# Designing a minibinder against an NB-ARC domain-containing protein from Sapindales

Target, an NB-ARC domain-containing protein: MPAFSKIVLVESHFPPTLTHLSLSNTELMEDPMPALEKLPLLQVLKLKQNSYSGRKLTCGSHGFPNLKVLHLKSMLCLEEWTMGIGAMPKLECLIINPCPYLKKMHEQLWCVKSLNKFDCWWPQPELRQKLREFEDKEQCSIQLYPYGI

Starting minibinder: MKELLKKNGVDLDTKSKIIVRRVNDYILFRHFRNGKEIAAYLIDLDSGAEGVIDDPTPDNLVYYTKDGEEIEVDASIFDDDDFDDDDFDFDN

This is the structural model for those sequences.
């Protein structure tokens, strides 16, 4: 499986006109975000079941300049997501469904003023508390599932 | 992948959508434009062979490697359990 991890690490595999990208069952061992964050027109990114097996996702400063929608679906090993300053400045919609071990999200996410939909399924209790505190301070609607938690 | 797609007449200069998925021993880069699959670039993980299927349909499941070899693929690699409705909601 090492040949595919080399392919995904190379930004030049994708056309610069790419607007929508979905990864499923690719079993990447290296964080794909450094290669993807440079795509100038990317608006929608979906990381689905078995797309990436690592514990940490990153986003460099000013990465994903046009990203509007991010879905993290069934990321079963993910524990931490970090963001650099000015990353994802146009992000409108974030869906996490589920990332059962995710418990750390970088505070730079709270600085994304364009975010107006945030759905999170089955959050760890520590993460759930932080999301409720953020919802109280900001005007971002956060939908936590299952309903009533 | 870009060079093979260009050799097979696939236009990469317009906005596009790509779904990347592993199916058995293949990695597929399925290219969509205006809701239609226009090409599939694939890598055979066992042999390292790479190729393109232009306008993939049940009747044209043959790809051509960069050396010009013709290889027939099983139609099941396009069975699409992870192609869902929301992959296209944003560009209709």

All structures and outcomes here were computed, and none rests on a binding measurement.

## 1. K15M and V20I

The binder's loop residue Lys15 lay against target Thr19. Val20, in the binder's first strand, made backbone hydrogen bonds with target Ser22 and Ser24 and touched Leu23 and Thr26.

Together the mutations gave a predicted gain, and this mutant became the parent. The pose shifted, with Met15 and binder Asp13 each making a backbone hydrogen bond to target Thr17. Ile20 kept the strand pairing and contacted the target's hydrophobic Leu9, Phe14, Leu21 and Leu23. Either change could have helped.

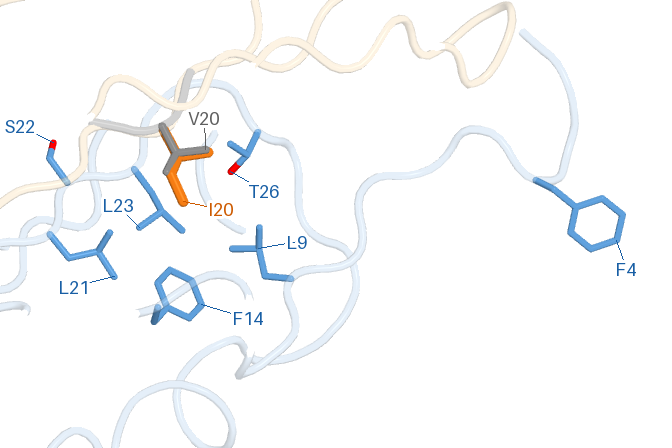
V20I near target Leu9, Phe14, Leu21 and Leu23, with the old side chain gray, the new one orange and target residues blue. The close-ups each come from a single predicted structure, whose polar contacts are dashed; a bond that most other predictions lack is treated as absent in the text.

## 2. I20V

This reversion trimmed a methyl group from binder Ile20, which sat against target Leu9, Phe14, Leu21 and Leu23.

Predicted binding was essentially unchanged, so the parent kept isoleucine. Valine held the backbone bonds and returned to target Leu23 and Thr26. Both β-branched residues seemed to suit the strand, which suggested that K15M had supplied most of the earlier gain.

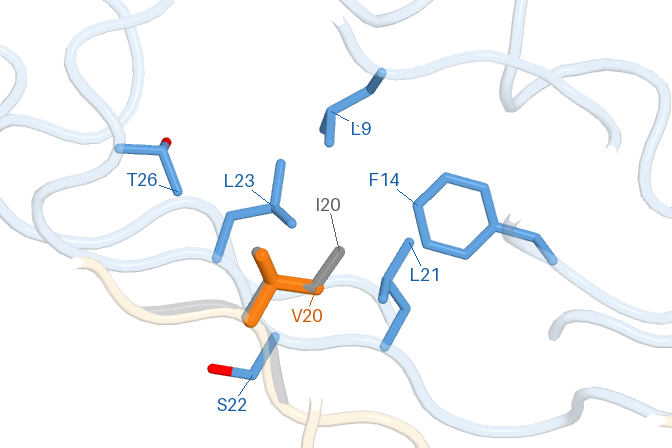
I20V beside target Leu9, Phe14, Leu21, Leu23 and Thr26.

## 3. F90D

Phe90, in the binder's acidic tail, had no persistent contact with the target in the parent.

Exchanging its ring for a carboxylate made no real difference to predicted binding, and the mutation was not kept. Asp90 found no stable partner either. Tolerance of such different chemistry suggested that this position contributed little.

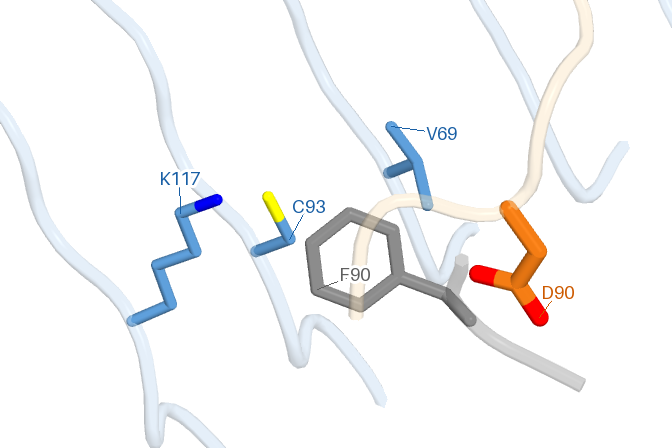
F90D with target Val69, Cys93 and Lys117.

## 4. M15S and F83Q

Binder Met15 made a backbone hydrogen bond to target Thr17, while Phe83 in the tail had no regular partner.

The pair produced a predicted loss and was dropped. Ser15 only grazed target Pro15, Thr17 and Leu18, and Gln83 remained unengaged. Binder Met1 lost target His13, and binder Ile20 and Phe29 lost target Leu9. Methionine may have seated the loop better than a small polar residue could, although F83Q might have shared the blame.

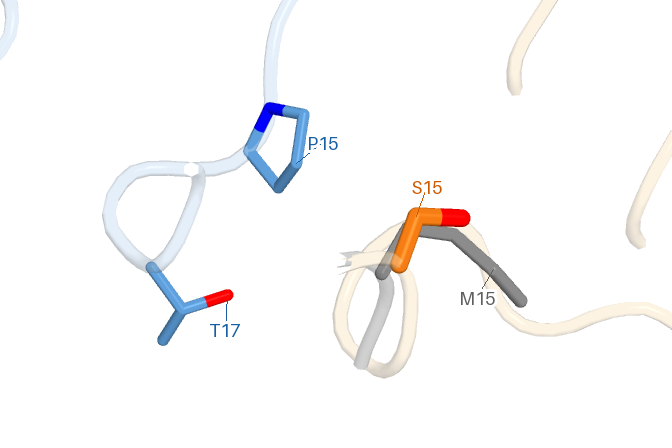
M15S next to target Pro15 and Thr17.

## 5. I20F and L45P

Binder Ile20 occupied the hydrophobic patch around target Phe14 and Leu21. Leu45, in a binder loop, touched target Ser5 and Ile7 and made a backbone hydrogen bond to Ser5.

Predicted binding was far weaker, and the parent stood. No reliable pose emerged, so the new contacts could not be read. Phenylalanine may have crowded the patch, or proline, with its constrained backbone and missing amide hydrogen, may have upset the loop.

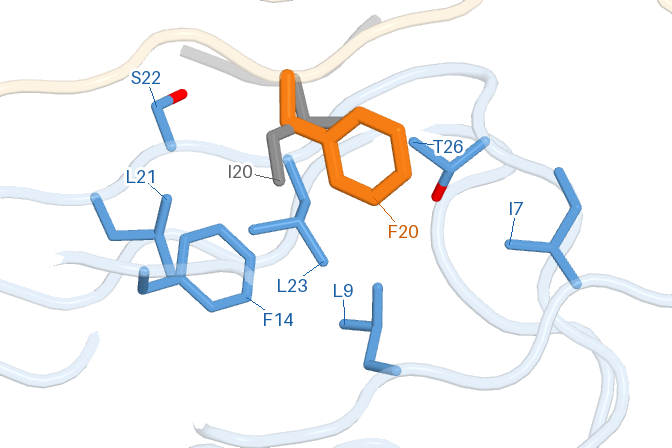
I20F with target Leu9, Phe14, Leu21 and Leu23.

## 6. F29W

Phe29, on the binder's second strand, rested against target Leu9 and His13.

Tryptophan left predicted binding about level and was not adopted here. The larger ring kept both contacts and reached target Phe14, but binder Ile20 lost target Leu9. One hydrophobic contact may simply have been traded for another.

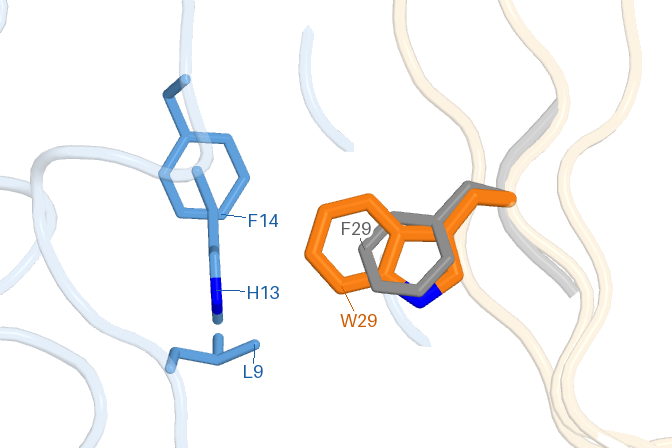
F29W alongside target Leu9, His13 and Phe14.

## 7. I20M and D81I

Binder Ile20 lay against target Leu9, Phe14, Leu21 and Leu23, whereas Asp81 in the tail had no lasting contact.

A large predicted loss followed, and both mutations were discarded. Met20 preserved the strand pairing and touched target Leu9, Leu23 and Thr26, but not Phe14 or Leu21. Ile81 stayed free. Valine had missed those same residues without penalty, so the loss more plausibly reflected methionine's flexible, unbranched shape or the removal of a negative charge from the tail.

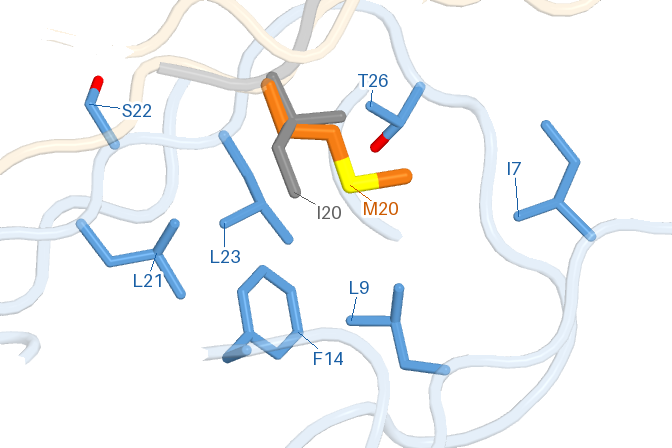
I20M among target Leu9, Phe14, Leu21, Leu23 and Thr26.

## 8. L12F

Leu12, in the loop leading into the binder's first strand, leaned on target Pro15.

There was no appreciable change in predicted binding, and leucine stayed. In a shifted pose, Phe12 spread across target His13, Phe14 and Pro15. Binder Leu45 picked up target Phe4, while binder Ile19 left target Ser22. The site apparently accepted a larger hydrophobic group without rewarding it.

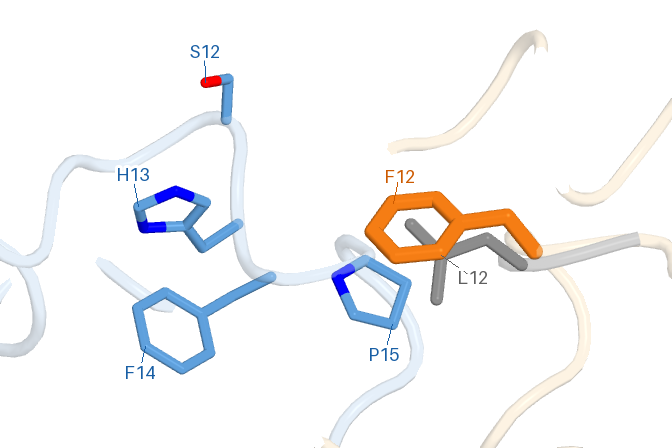
L12F near target His13, Phe14 and Pro15.

## 9. L12D

The same binder leucine, with its contact to target Pro15, was replaced by aspartate.

This mutant was predicted to bind much more weakly and was set aside. The pose moved, leaving Asp12 just brushing target Leu41. Binder Asp13 and Met15 lost their hydrogen bonds to target Thr17, and binder Ile20 lost target Leu9. Since leucine and phenylalanine had both served, the loop probably needed a nonpolar anchor against the proline ring, which a carboxylate could not provide.

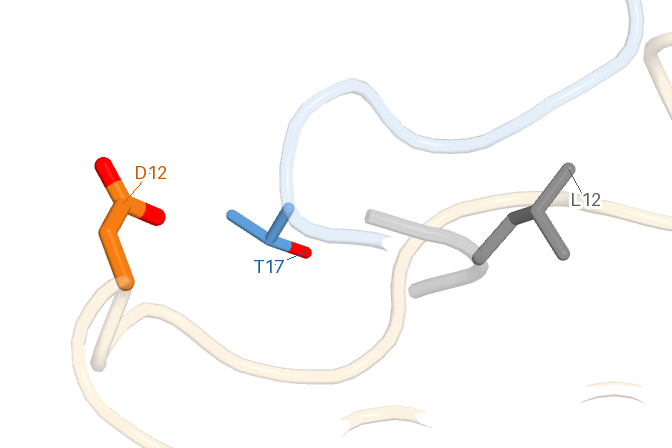
L12D with target Thr17, the old binder superimposed on the new pose.

## 10. K17Y and D82E

Lys17, on the binder's first strand, lay against target His20, and Asp82 in the tail made glancing contact with target Lys48.

The result was a large predicted loss, so neither was retained. Tyr17 still touched His20, while Glu82 had no consistent partner. The pose shifted, separating binder Leu12 from target Pro15 and binder Phe29 from target His13. Losing these nonpolar contacts may have been costly, but which mutation caused the shift was unclear.

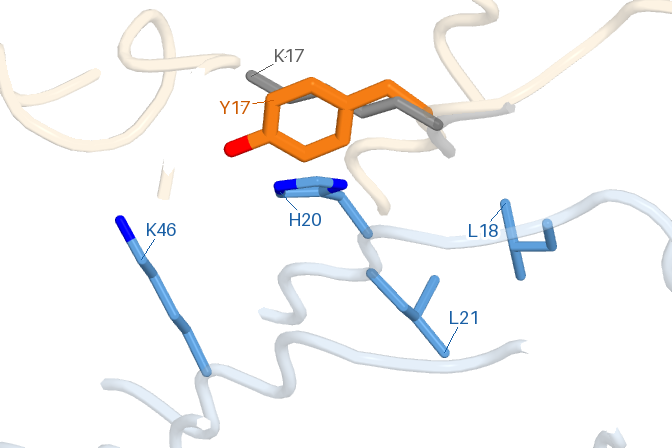
K17Y with target Leu18, His20, Leu21 and Lys46.

## 11. M1F and F29L

The binder's Met1 and Phe29 both touched target His13, and Phe29 also met target Leu9.

Predicted binding fell sharply, leaving the parent in place. Phe1 scarcely reached His13, and Leu29 made no sustained contact. In the altered pose, the binder loop also lost its hold on target Pro15 and Thr17. Leucine may have been too small to replace an aromatic ring at position 29, though M1F could have contributed too.

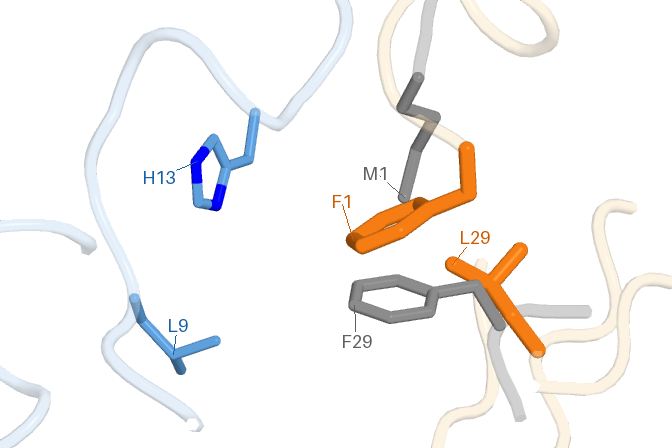
F29L and M1F with target Leu9 and His13.

## 12. F90Y and N92D

Neither Phe90 nor Asn92, at the end of the binder's tail, had a stable contact in the parent.

The mutations were roughly neutral for predicted binding and were not carried forward. Tyr90 settled against target Val69 and Cys93, while Asp92 stayed unengaged. As with F90D, the tip of the tail seemed to matter little, even when it made a contact.

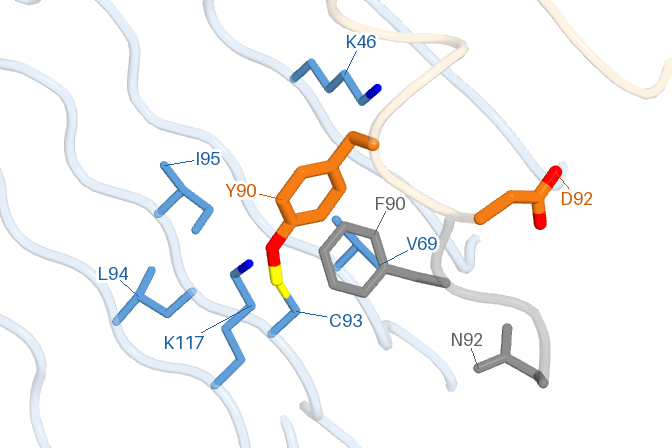
F90Y and N92D with target Val69, Cys93 and Lys117, the old binder superimposed on the new pose.

## 13. I20A

Binder Ile20, which contacted target Leu9, Phe14, Leu21 and Leu23, was cut back to alanine.

The predicted loss was large, and isoleucine remained. Ala20 kept the backbone bonds to target Ser22 and Ser24 but lost all side-chain packing. The pose shifted, and binder Leu12, Ile27 and Phe29 came away from target Pro15, Ile7 and Leu9, respectively. Strand pairing alone appeared insufficient: this position probably needed at least valine's bulk to seat the surrounding interface.

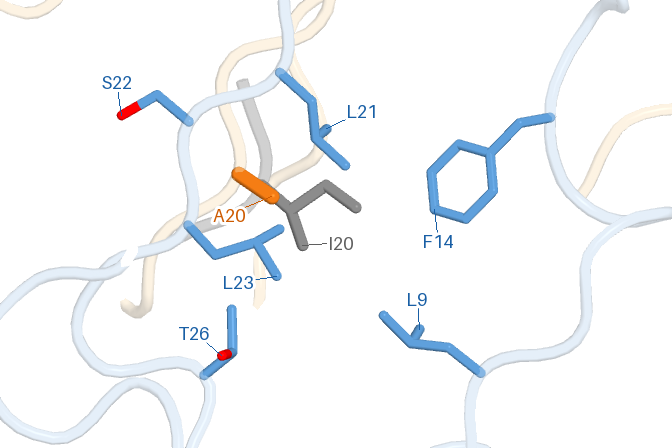
I20A with target Leu9, Phe14, Leu21 and Leu23.

## 14. F29W and P58A

Binder Phe29 touched target Leu9 and His13, while Pro58 sat in a binder loop with no regular target contact.

Predicted binding was stronger, and this mutant became the parent. Trp29 again added target Phe14, while binder Ile20 lost target Leu9 and binder Met1 lost target His13. Ala58 made no steady contact. Because F29W alone had been neutral, P58A presumably helped, perhaps through the binder's own fold or in concert with the tryptophan. The contacts did not explain the gain.

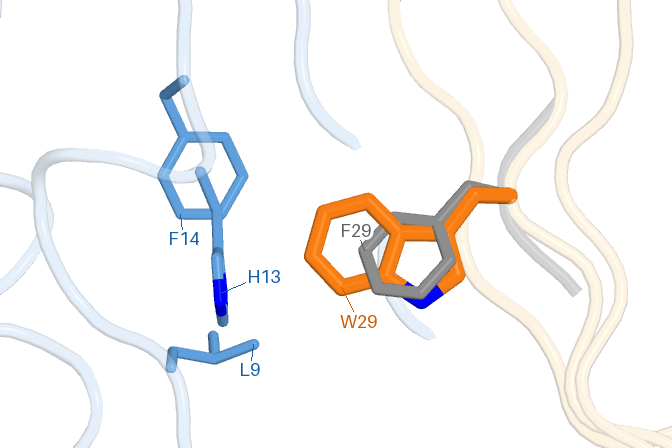
F29W against target Leu9, His13 and Phe14.

## 15. I18A and R21K

On the binder's first strand, Ile18 packed against target Pro15, Leu18 and Leu21 and made backbone bonds with His20 and Ser22. Binder Arg21 touched target Ser24.

The pair greatly weakened predicted binding and was rejected. Ala18 retained only the backbone bonds, and binder Leu12 lost target Pro15, whereas Lys21 still reached Ser24. The missing hydrophobic bulk at position 18 was the likelier cause, echoing I20A, although it was not tested alone.

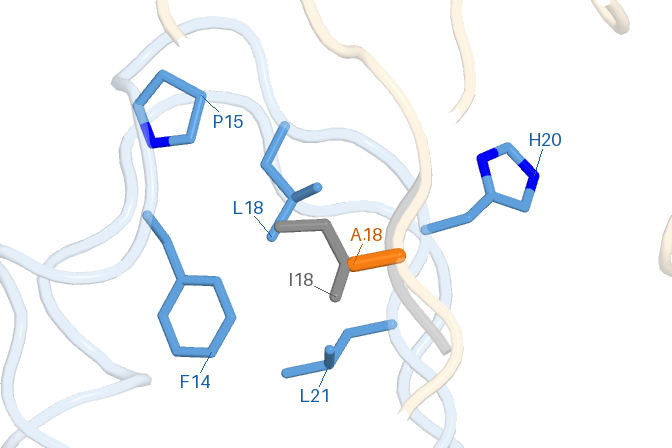
I18A with target Pro15, Leu18 and Leu21.

## 16. K2R

Lys2, in the binder's first helix, had no persistent contact with the target.

Arginine brought a predicted gain and was kept. Arg2 hydrogen-bonded to the backbone of target Ser12. With the positive charge unchanged, the benefit probably came from the guanidinium group, whose reach and multiple donors suit a backbone carbonyl.

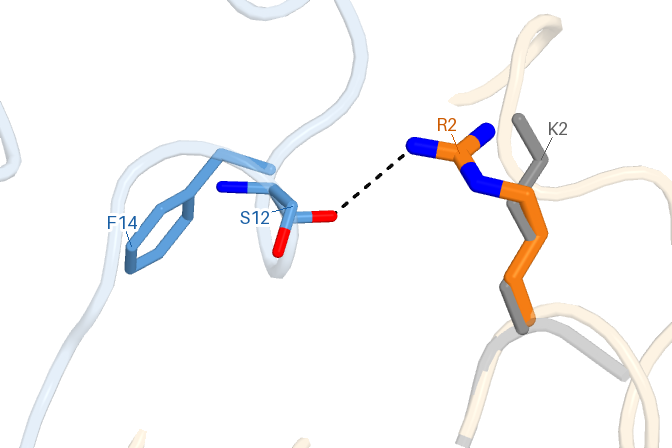
K2R near target Ser12 and Phe14.

## The final design

The best design was the K2R mutant, which also carried K15M, V20I, F29W and P58A. Its predicted binding was far stronger than that of the starting design, and its interface was modelled with confidence.

Final minibinder: MRELLKKNGVDLDTMSKIIIRRVNDYILWRHFRNGKEIAAYLIDLDSGAEGVIDDPTADNLVYYTKDGEEIEVDASIFDDDDFDDDDFDFDN

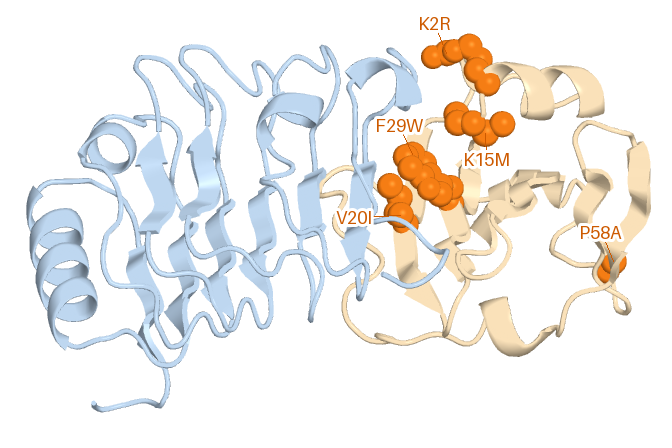
The whole final complex, with the target pale blue, the binder pale orange and side chains that differ from the start as orange spheres.

## What this target wants from a binder

The predictions favored a binder strand, spanning positions 16 to 22, paired with target Thr19 to Ser24 and backed by hydrophobic side chains. Isoleucine at binder position 18 covered target Pro15, Leu18 and Leu21, and isoleucine or valine suited position 20 beside target Leu23.

Around that strand, they favored leucine or phenylalanine at binder position 12 against target Pro15, an aromatic ring at 29 against target Leu9 and His13, and arginine at 2 for the backbone of target Ser12. Methionine appeared preferable at 15, and alanine at 58 helped in the company of Trp29. Binder Arg22, Asp82 and Asp85 formed modelled salt bridges with target Glu27, Lys48 and Lys73, respectively, though their worth was never isolated. The tip of the tail was permissive.

The clearest things to avoid were aspartate at binder position 12 and alanine at 20. The predictions also argued against shrinking positions 15, 18 or 29 and against methionine or phenylalanine at 20, but less firmly, since each of those came with a second mutation.